# Reading a minibinder's interface with a tail terminator, mutation by mutation

How does a small protein hold a surface made largely of loops? This site on the tail terminator mixed exposed leucines and prolines with charged side chains and backbone groups available for hydrogen bonding. A binder had to cover the greasy parts without stranding the polar ones.

Target sequence: MSFTMDLVNGVAAYLASNPKASQPLVWREDSVYEGPEFGVYALTAPLKRVSRTLVIAPFGPESDLTLSDDTVSLQLDARGNKAEVVRVMDDAFDRLQGFWGGKIGVVAVQSVARTSVANLGSDEAGNFRQTQNYDLKVYRPSTHRQ

Starting 75-residue minibinder: DDVDTEKITYRFSKDLSLILTPEYDKNDDLIKVTYTVTLTLGGTTYTFTFEAKSEAEGQRKLNALMRILFDLASQ

Co-folded model of the target and the binder:
């Protein structure tokens, strides 16, 4: 049972279904975007165009998939012009920070907290990049035991 | 002589990482992407390698594999 992938896909869909988004996101399972959409990607960034992208993936050396506590650390990695990236990340914070007791996709989530923000600056083309890390405390399904 | 290869590394956890190696022709068109996933279980390292001829194919293959590997790594 792929708990972690369900959570990544769930967060992608949860952020993309935000009716109050100041920068609407689009989530397609195949991650094919051809217009002005700000698109969501699971696990890896697109190779060529990195503008108007939000990547969601598990992150970091402290993300121990064998831990008995059920915390998943995810990184949001947004690229685009600065105003778009700021809006994406503010929308994400408003939707995720302080989330308490509910479902994200098919995953039962106890709580969500942002743990870091990193501004990575602009590239030569003016594409701005920001990452934010979130810890999601989850309830594991009954089919998973330690 | 203008083949551009650049390794891109993703570290999903202490035990699970990915290296992407895209190859482009001289017209900057994608030839293929090689995915190398490394999983460490109980001190033993396992490597899974596959190729894709498009980003969409690569994402489908990667997502299917990582669904399995994340589950294994969490046991």
């Amino acid at each position: 049972m792929s708990f972690t992938m369900d959570l990544v896909n769930g967060v992608a869909a949860y952020l993309a279904s935000n009716p109050k988004a100041s920068q609407p996101l689009v989530w397609r399972e195949d991650s094919v975007y051809e217009g002005p959409e700000f698109g969501v990607y699971a696990l890896t960034a697109p190779l060529k165009r990195v503008s108007r992208t939000l990547v969601i993936a598990p992150f970091g050396p402290e993300s121990d998939l064998t831990l008995s506590d059920d915390t998943v650390s995810l990184q949001l990695d947004a690229r685009g012009n600065k105003a778009e990236v700021v809006r994406v990340m503010d929308d994400a914070f408003d939707r995720l920070q302080g989330f308490w007791g509910g479902k994200i996709g098919v995953v039962a989530v106890q709580s969500v907290a942002r743990t870091s923000v990193a501004n990575l600056g602009s590239d030569e083309a003016g594409n701005f990049r920001q990452t934010q890390n979130y810890d999601l405390k989850v309830y594991r399904p009954s089919t998973h035991r330690q | 002589d203008d083949v551009d290869t650049e390794k891109i590394t993703y570290r999903f956890s202490k035990d699970l990482s990915l290296i992407l190696t895209p190859e482009y022709d001289k017209n900057d068109d994608l030839i293929k992407v090689t995915y190398t996933v490394t999983l460490t279980l109980g001190g033993t390292t396992y490597t899974f390698t596959f190729e894709a001829k498009s980003e969409a194919e690569g994402q489908r293959k990667l997502n299917a594999l990582m669904r399995i590997l994340f589950d294994l790594a969490s046991q």

The binder met the site mainly with its second and third strands, nearby loops and a helix. Each mutant was built on the best design so far, called the reference, and compared with it. All structures and binding effects here were computed, and none were measured.

## R67Q

R67, on the binder's helix, formed a salt bridge with target D6, lay against target S2 and M5, and made a backbone hydrogen bond with S2. The predicted grip of the R67Q mutant loosened. Glutamine touched target M1 and M5 but made neither polar interaction, so the missing charge pair was a likely cause.

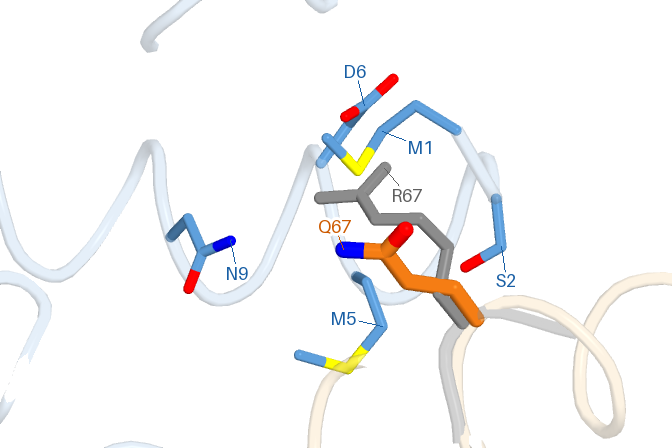
R67Q near target S2, M5 and D6, with the old side chain gray, the new one orange and target residues blue. In every panel, a dashed line is a polar contact in that particular model; only those that persist from model to model count as bonds in the text.

## K14H

The binder's loop residue K14 rested against target D64 and formed a salt bridge with it. Judged against the reference, the modelled hold of K14H was about as firm. Histidine gave up the bridge, while its backbone bonded to that of target G60. Either this compensated or the bridge had been worth little.

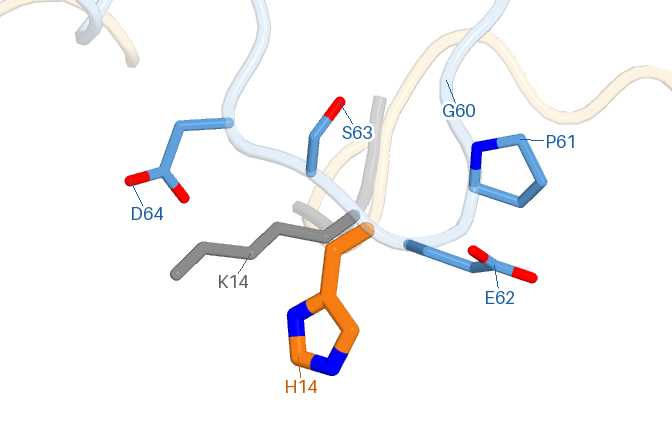
K14H beside target G60, P61 and D64.

## I8L + E55L

Binder I8, on the second strand, only grazed target L47, whereas helix residue E55 both leaned on L47 and hydrogen-bonded to its backbone. With I8L + E55L, predicted binding suffered badly. L8 remained peripheral. L55 touched target P46 and L47 but could not form the bond, and binder L30 lost L47. The missing bond was a plausible culprit, though neither mutation was tested alone.

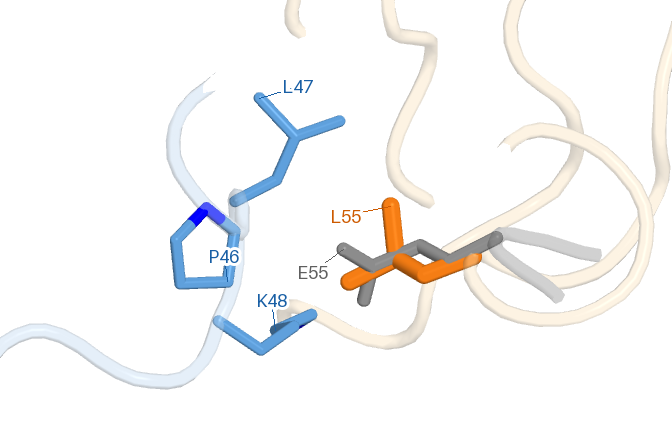
E55L beside target P46, L47 and K48.

## K14F

The reference still had K14 paired with target D64. Under K14F, the interaction was expected to be essentially unaffected. The ring merely brushed target G60 and P61. Two different replacements had now removed this salt bridge without evident cost, suggesting that it contributed little, as is common for exposed ion pairs.

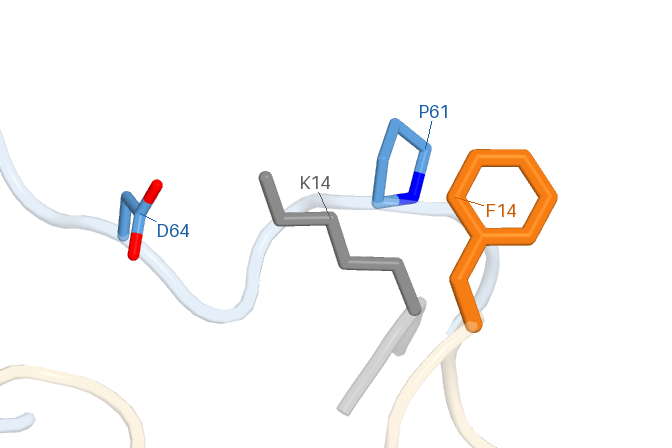
K14F near target P61 and D64.

## Y10F

On the binder's second strand, Y10 lay against target T44 and hydrogen-bonded to the backbone of target A45. Applied to this binder, Y10F was predicted to be highly detrimental. Phenylalanine kept the T44 contact but lost the bond. Since the two side chains differ only by a hydroxyl, that group appeared to be an important anchor.

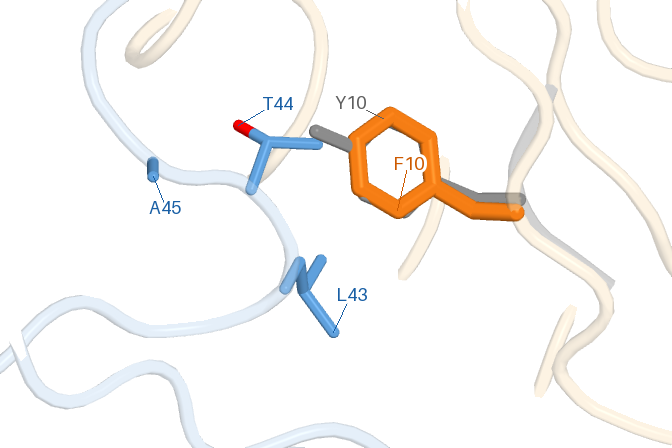
Y10F beside target L43, T44 and A45.

## S74E

S74, near the end of the binder's helix, scarcely reached target L65, T66 and R140. For S74E, computed binding was higher, and this mutant became the reference. Glutamate hydrogen-bonded to the backbones of target F3 and T4 and to the T4 side chain. Those residues begin a helix, where unpaired backbone NH groups welcome a carboxylate, so E74 probably acted as a helix cap.

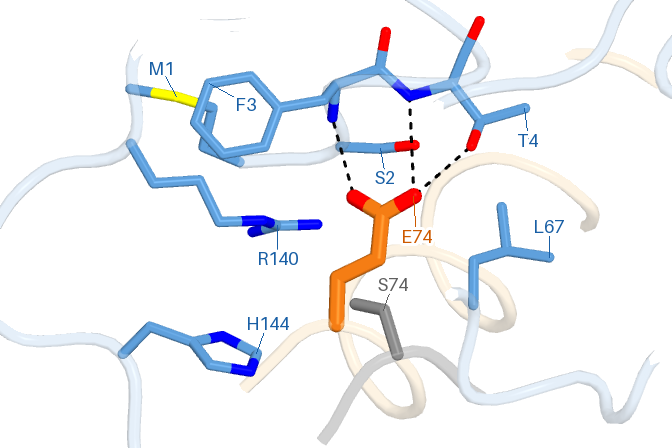
S74E near target F3, T4 and R140.

## L16I

L16, on the binder's third strand, sat against target L65. The modelled grip of L16I neither tightened nor loosened appreciably. Isoleucine found no consistent partner, and binder A73 also lost touch with L65, so these contacts seemed dispensable.

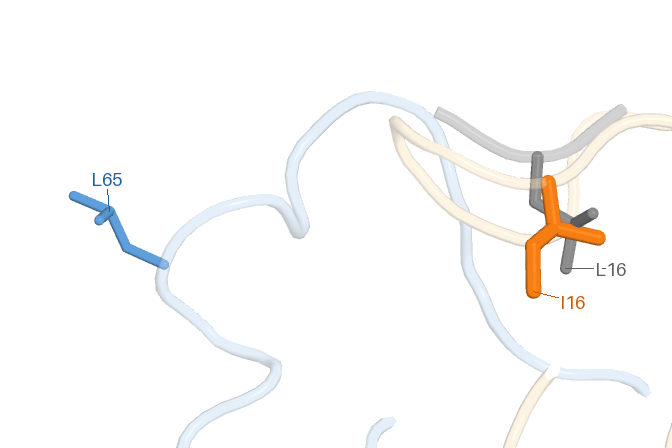
L16I near target L65.

## R11E + E74I

Binder R11, on the second strand, skimmed target P58 and F59, while E74 made its hydrogen bonds to target F3 and T4. Against the reference, the predicted hold of R11E + E74I was looser. E11 met target P61, but I74 only grazed target T4, L65 and R140. Losing the cap would fit the result, although R11E could have contributed.

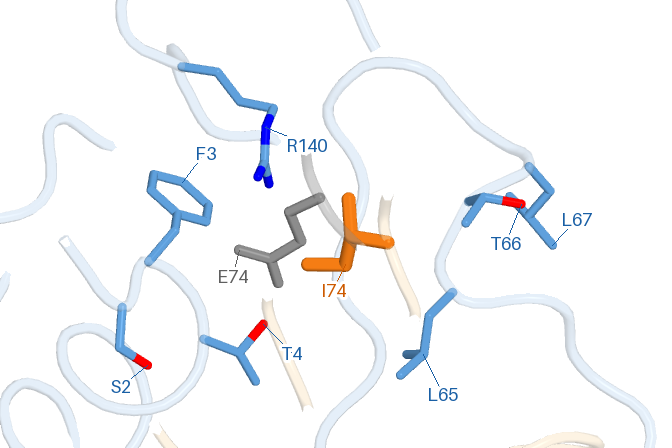
E74I near target F3, T4, L65 and R140.

## Y10D + F70Y

Binder Y10 held target T44 and A45, and F70, on the helix, nestled among target T4, M5, P58 and L65. With Y10D + F70Y, predicted binding suffered severely. The model could not place the binder reliably, leaving no new contacts to interpret. Aspartate removed the ring and its hydroxyl at one site, while tyrosine added a hydroxyl to a largely nonpolar one; either could have hurt.

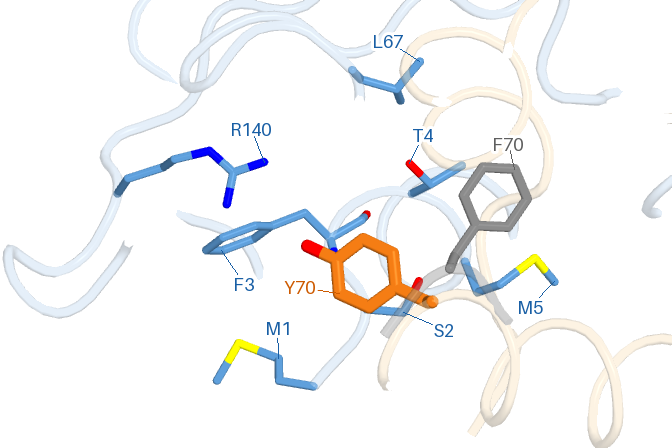
F70Y laid onto the earlier design's pose, near target T4, M5 and L67.

## F70H

Here binder F70, with its contacts to target T4, M5, P58 and L65, was changed alone. Under F70H, the interaction was predicted to be disfavored. Histidine kept the other contacts but lost P58. A smaller, more polar ring presumably filled this hydrophobic patch less well.

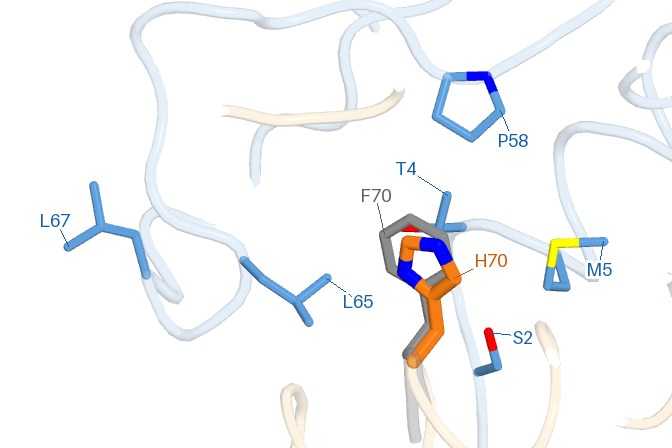
F70H among target T4, M5, P58 and L65.

## D15V

The binder's loop residue D15 hydrogen-bonded to the backbone of target L65 but sat close to the like-charged target D64. D15V was predicted to be roughly neutral for binding. Valine hardly reached either residue, and binder L16 lost L65. Relief from repulsion may have offset the lost interactions.

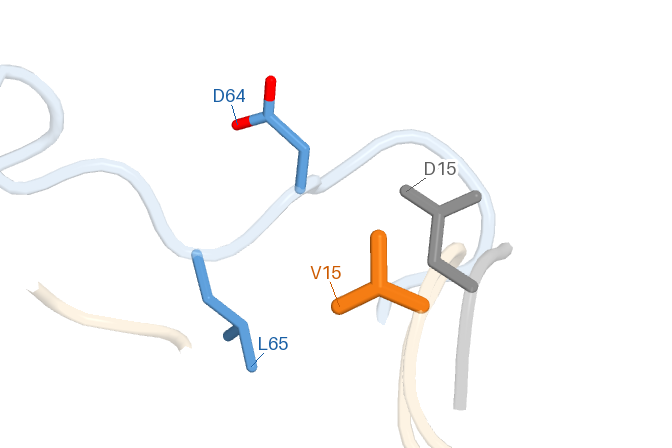
D15V near target D64 and L65.

## L62N

L62, on the binder's helix, made a hydrophobic contact with target L43. For L62N, computed binding was far lower. Asparagine touched target T44 instead, the binder shifted, and its F12 lost target L43, A57 and P58. New salt bridges from binder D4 and E6 to target R49 did not make up for this. A polar amide probably could not support the hydrophobic cluster around L43.

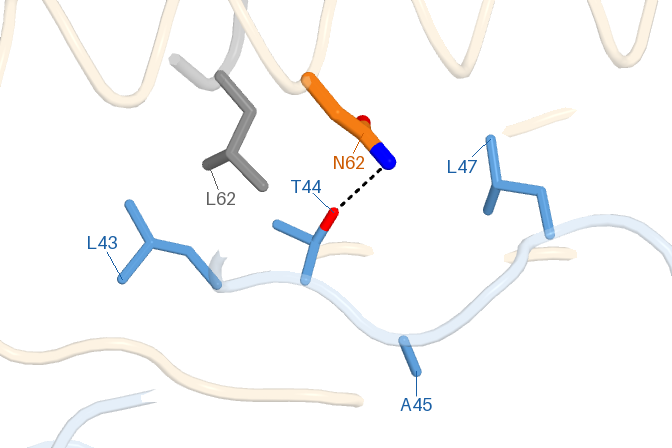
L62N near target L43 and T44.

## R11V + D71E

Binder R11 had only glancing contact with target P58 and F59, and D71, on the helix, touched target M1. The predicted grip of R11V + D71E tightened, making it the new reference, with S74E retained. V11 lay against target P61 and made a backbone bond to target G60, whose bonds to binder F12 and K14 disappeared. E71 reached target S2 as well as M1. Valine's preference for strands and glutamate's extra length could each have helped, but their effects were not separated.

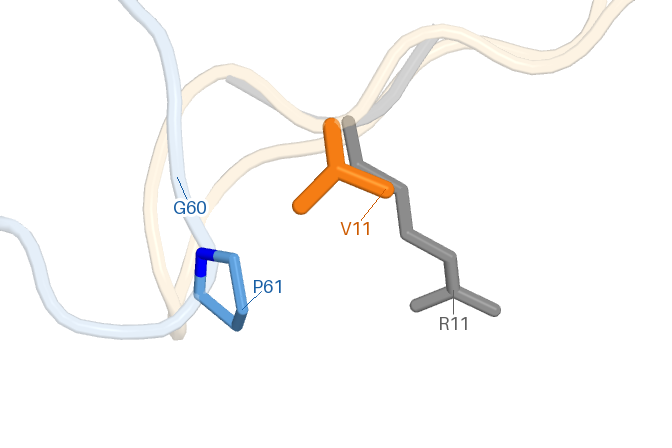
R11V beside target G60 and P61.

## L62F + A73M

On the binder's helix, L62 touched target L43 and A73 touched target L65. Judged against the new reference, the modelled hold of L62F + A73M was looser. Both larger residues kept those partners, and F62 added target T44, but binder E74 lost target L67 and R140, and binder L16 lost L65. Extra bulk at either position may have nudged the helix out of place.

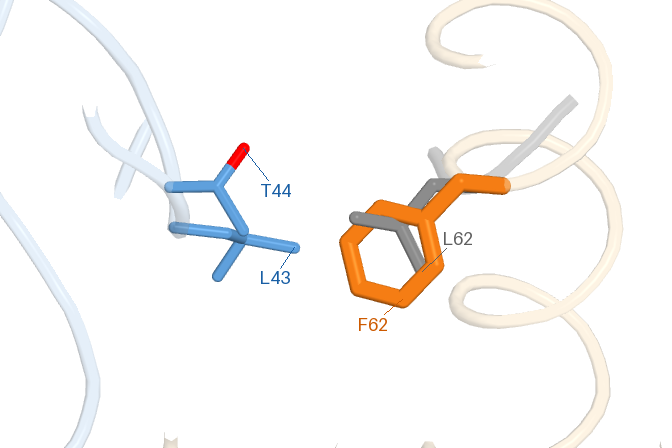
L62F beside target L43 and T44.

## V11P + A73M

Binder V11 contacted target G60 and P61, and A73 sat against target L65. With V11P + A73M, predicted binding suffered. P11 traded P61 for target F59 while keeping a backbone bond to G60, and M73 still met L65. The contacts offered no clear explanation. Proline suits strands poorly, but A73M, shared with the previous mutant, was also a suspect.

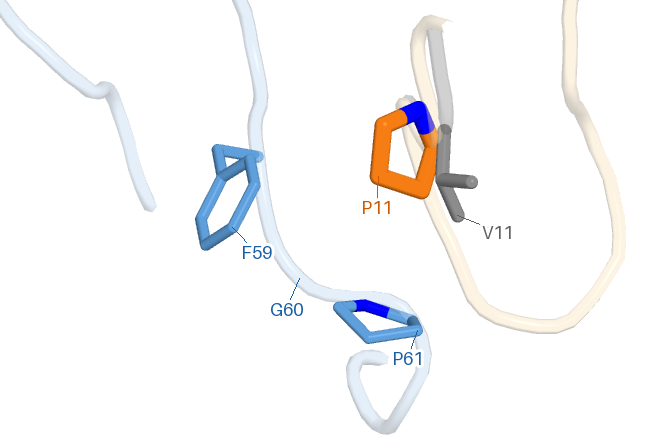
V11P beside target F59, G60 and P61.

## Y10F + F70H

Binder Y10 still anchored target T44 and A45, and F70 still covered target T4, M5, P58 and L65. Under Y10F + F70H, the interaction was expected to be strongly disfavored. No dependable binding geometry emerged. Each mutation had been unfavorable alone in an earlier design, and the gains since then apparently could not cover both losses.

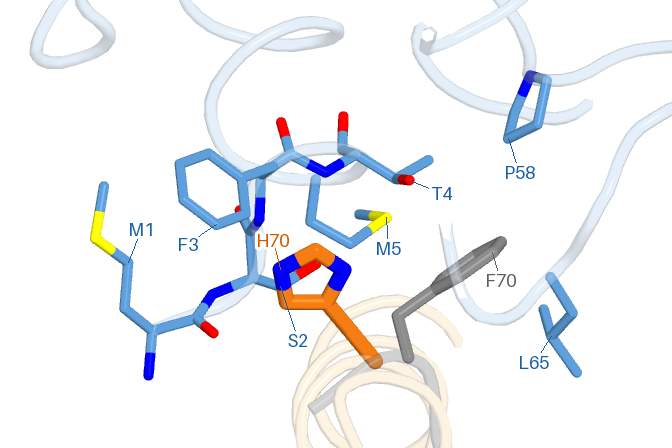
F70H laid onto the earlier design's pose, near target T4, M5, P58 and L65.

## E55P + Q59Y

Two binder helix residues hydrogen-bonded to target backbone: E55 to L47, which it also leaned on, and Q59 to A42. E55P + Q59Y was predicted to be very detrimental. Y59 kept the A42 bond, touched target D30 and bonded to target S31, but P55 had no lasting contact, and binder L62 lost target L43. As with E55L, the L47 bond was gone, and proline may also have disturbed the helix. The tyrosine's own effect remained unknown.

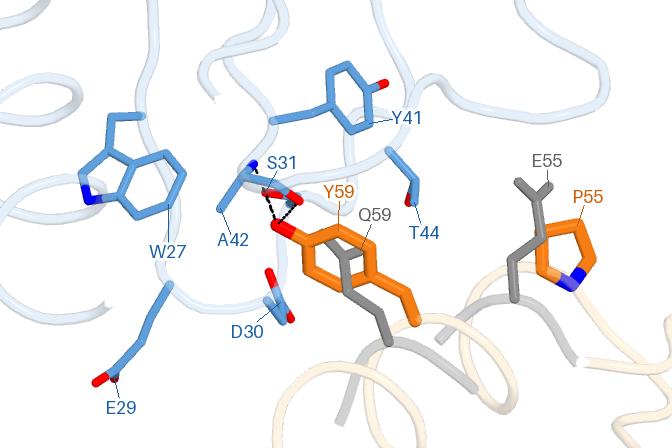
Q59Y and E55P, shown with target D30, S31, A42 and T44.

## L20W + M66W

L20, on the binder's third strand, lightly brushed target L47, while M66, on the helix, rested on target L43. For L20W + M66W, computed binding was much lower. W20 reached target T44 and L47, and W66 reached target M5 and L43. However, binder L30 lost L47 and binder L62 lost L43, suggesting that one or both tryptophans crowded out existing packing.

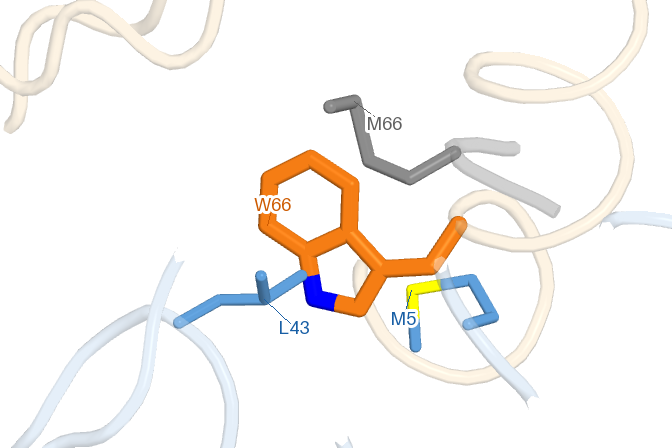
M66W beside target M5 and L43.

## What the predictions favored at this site

The best design carried R11V + D71E + S74E. It was predicted to bind better than the start, and its interface was modelled with confidence.

Final sequence: DDVDTEKITYVFSKDLSLILTPEYDKNDDLIKVTYTVTLTLGGTTYTFTFEAKSEAEGQRKLNALMRILFELAEQ

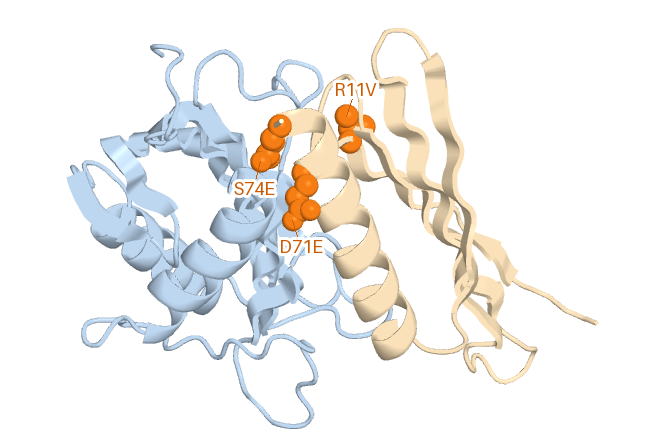
The final complex, with the target pale blue, the binder pale orange and side chains that differ from the start as orange spheres.

The predictions favored a hydrophobic center without added bulk. Binder F12, L62 and M66 surrounded target L43, and F70 joined target M5, P58 and L65. Leucine at 62 and phenylalanine at 70 fared better than the polar replacements tried alone.

Around that center, they favored side chains that hydrogen-bond to target backbone: tyrosine at binder position 10 for target A45, glutamate at 74 for target F3 and T4, and probably glutamate at 55 for target L47. Arginine at 67 suited target D6. Valine at 11 and glutamate at 71 were supported only as a pair, while binder positions 14 to 16 tolerated the changes tried.

The changes to avoid, on these predictions, were removing those polar anchors and making the center more polar. Proline at binder positions 11 or 55 and larger residues at 20, 62, 66 or 73 also called for caution, although each was seen only in a double mutant.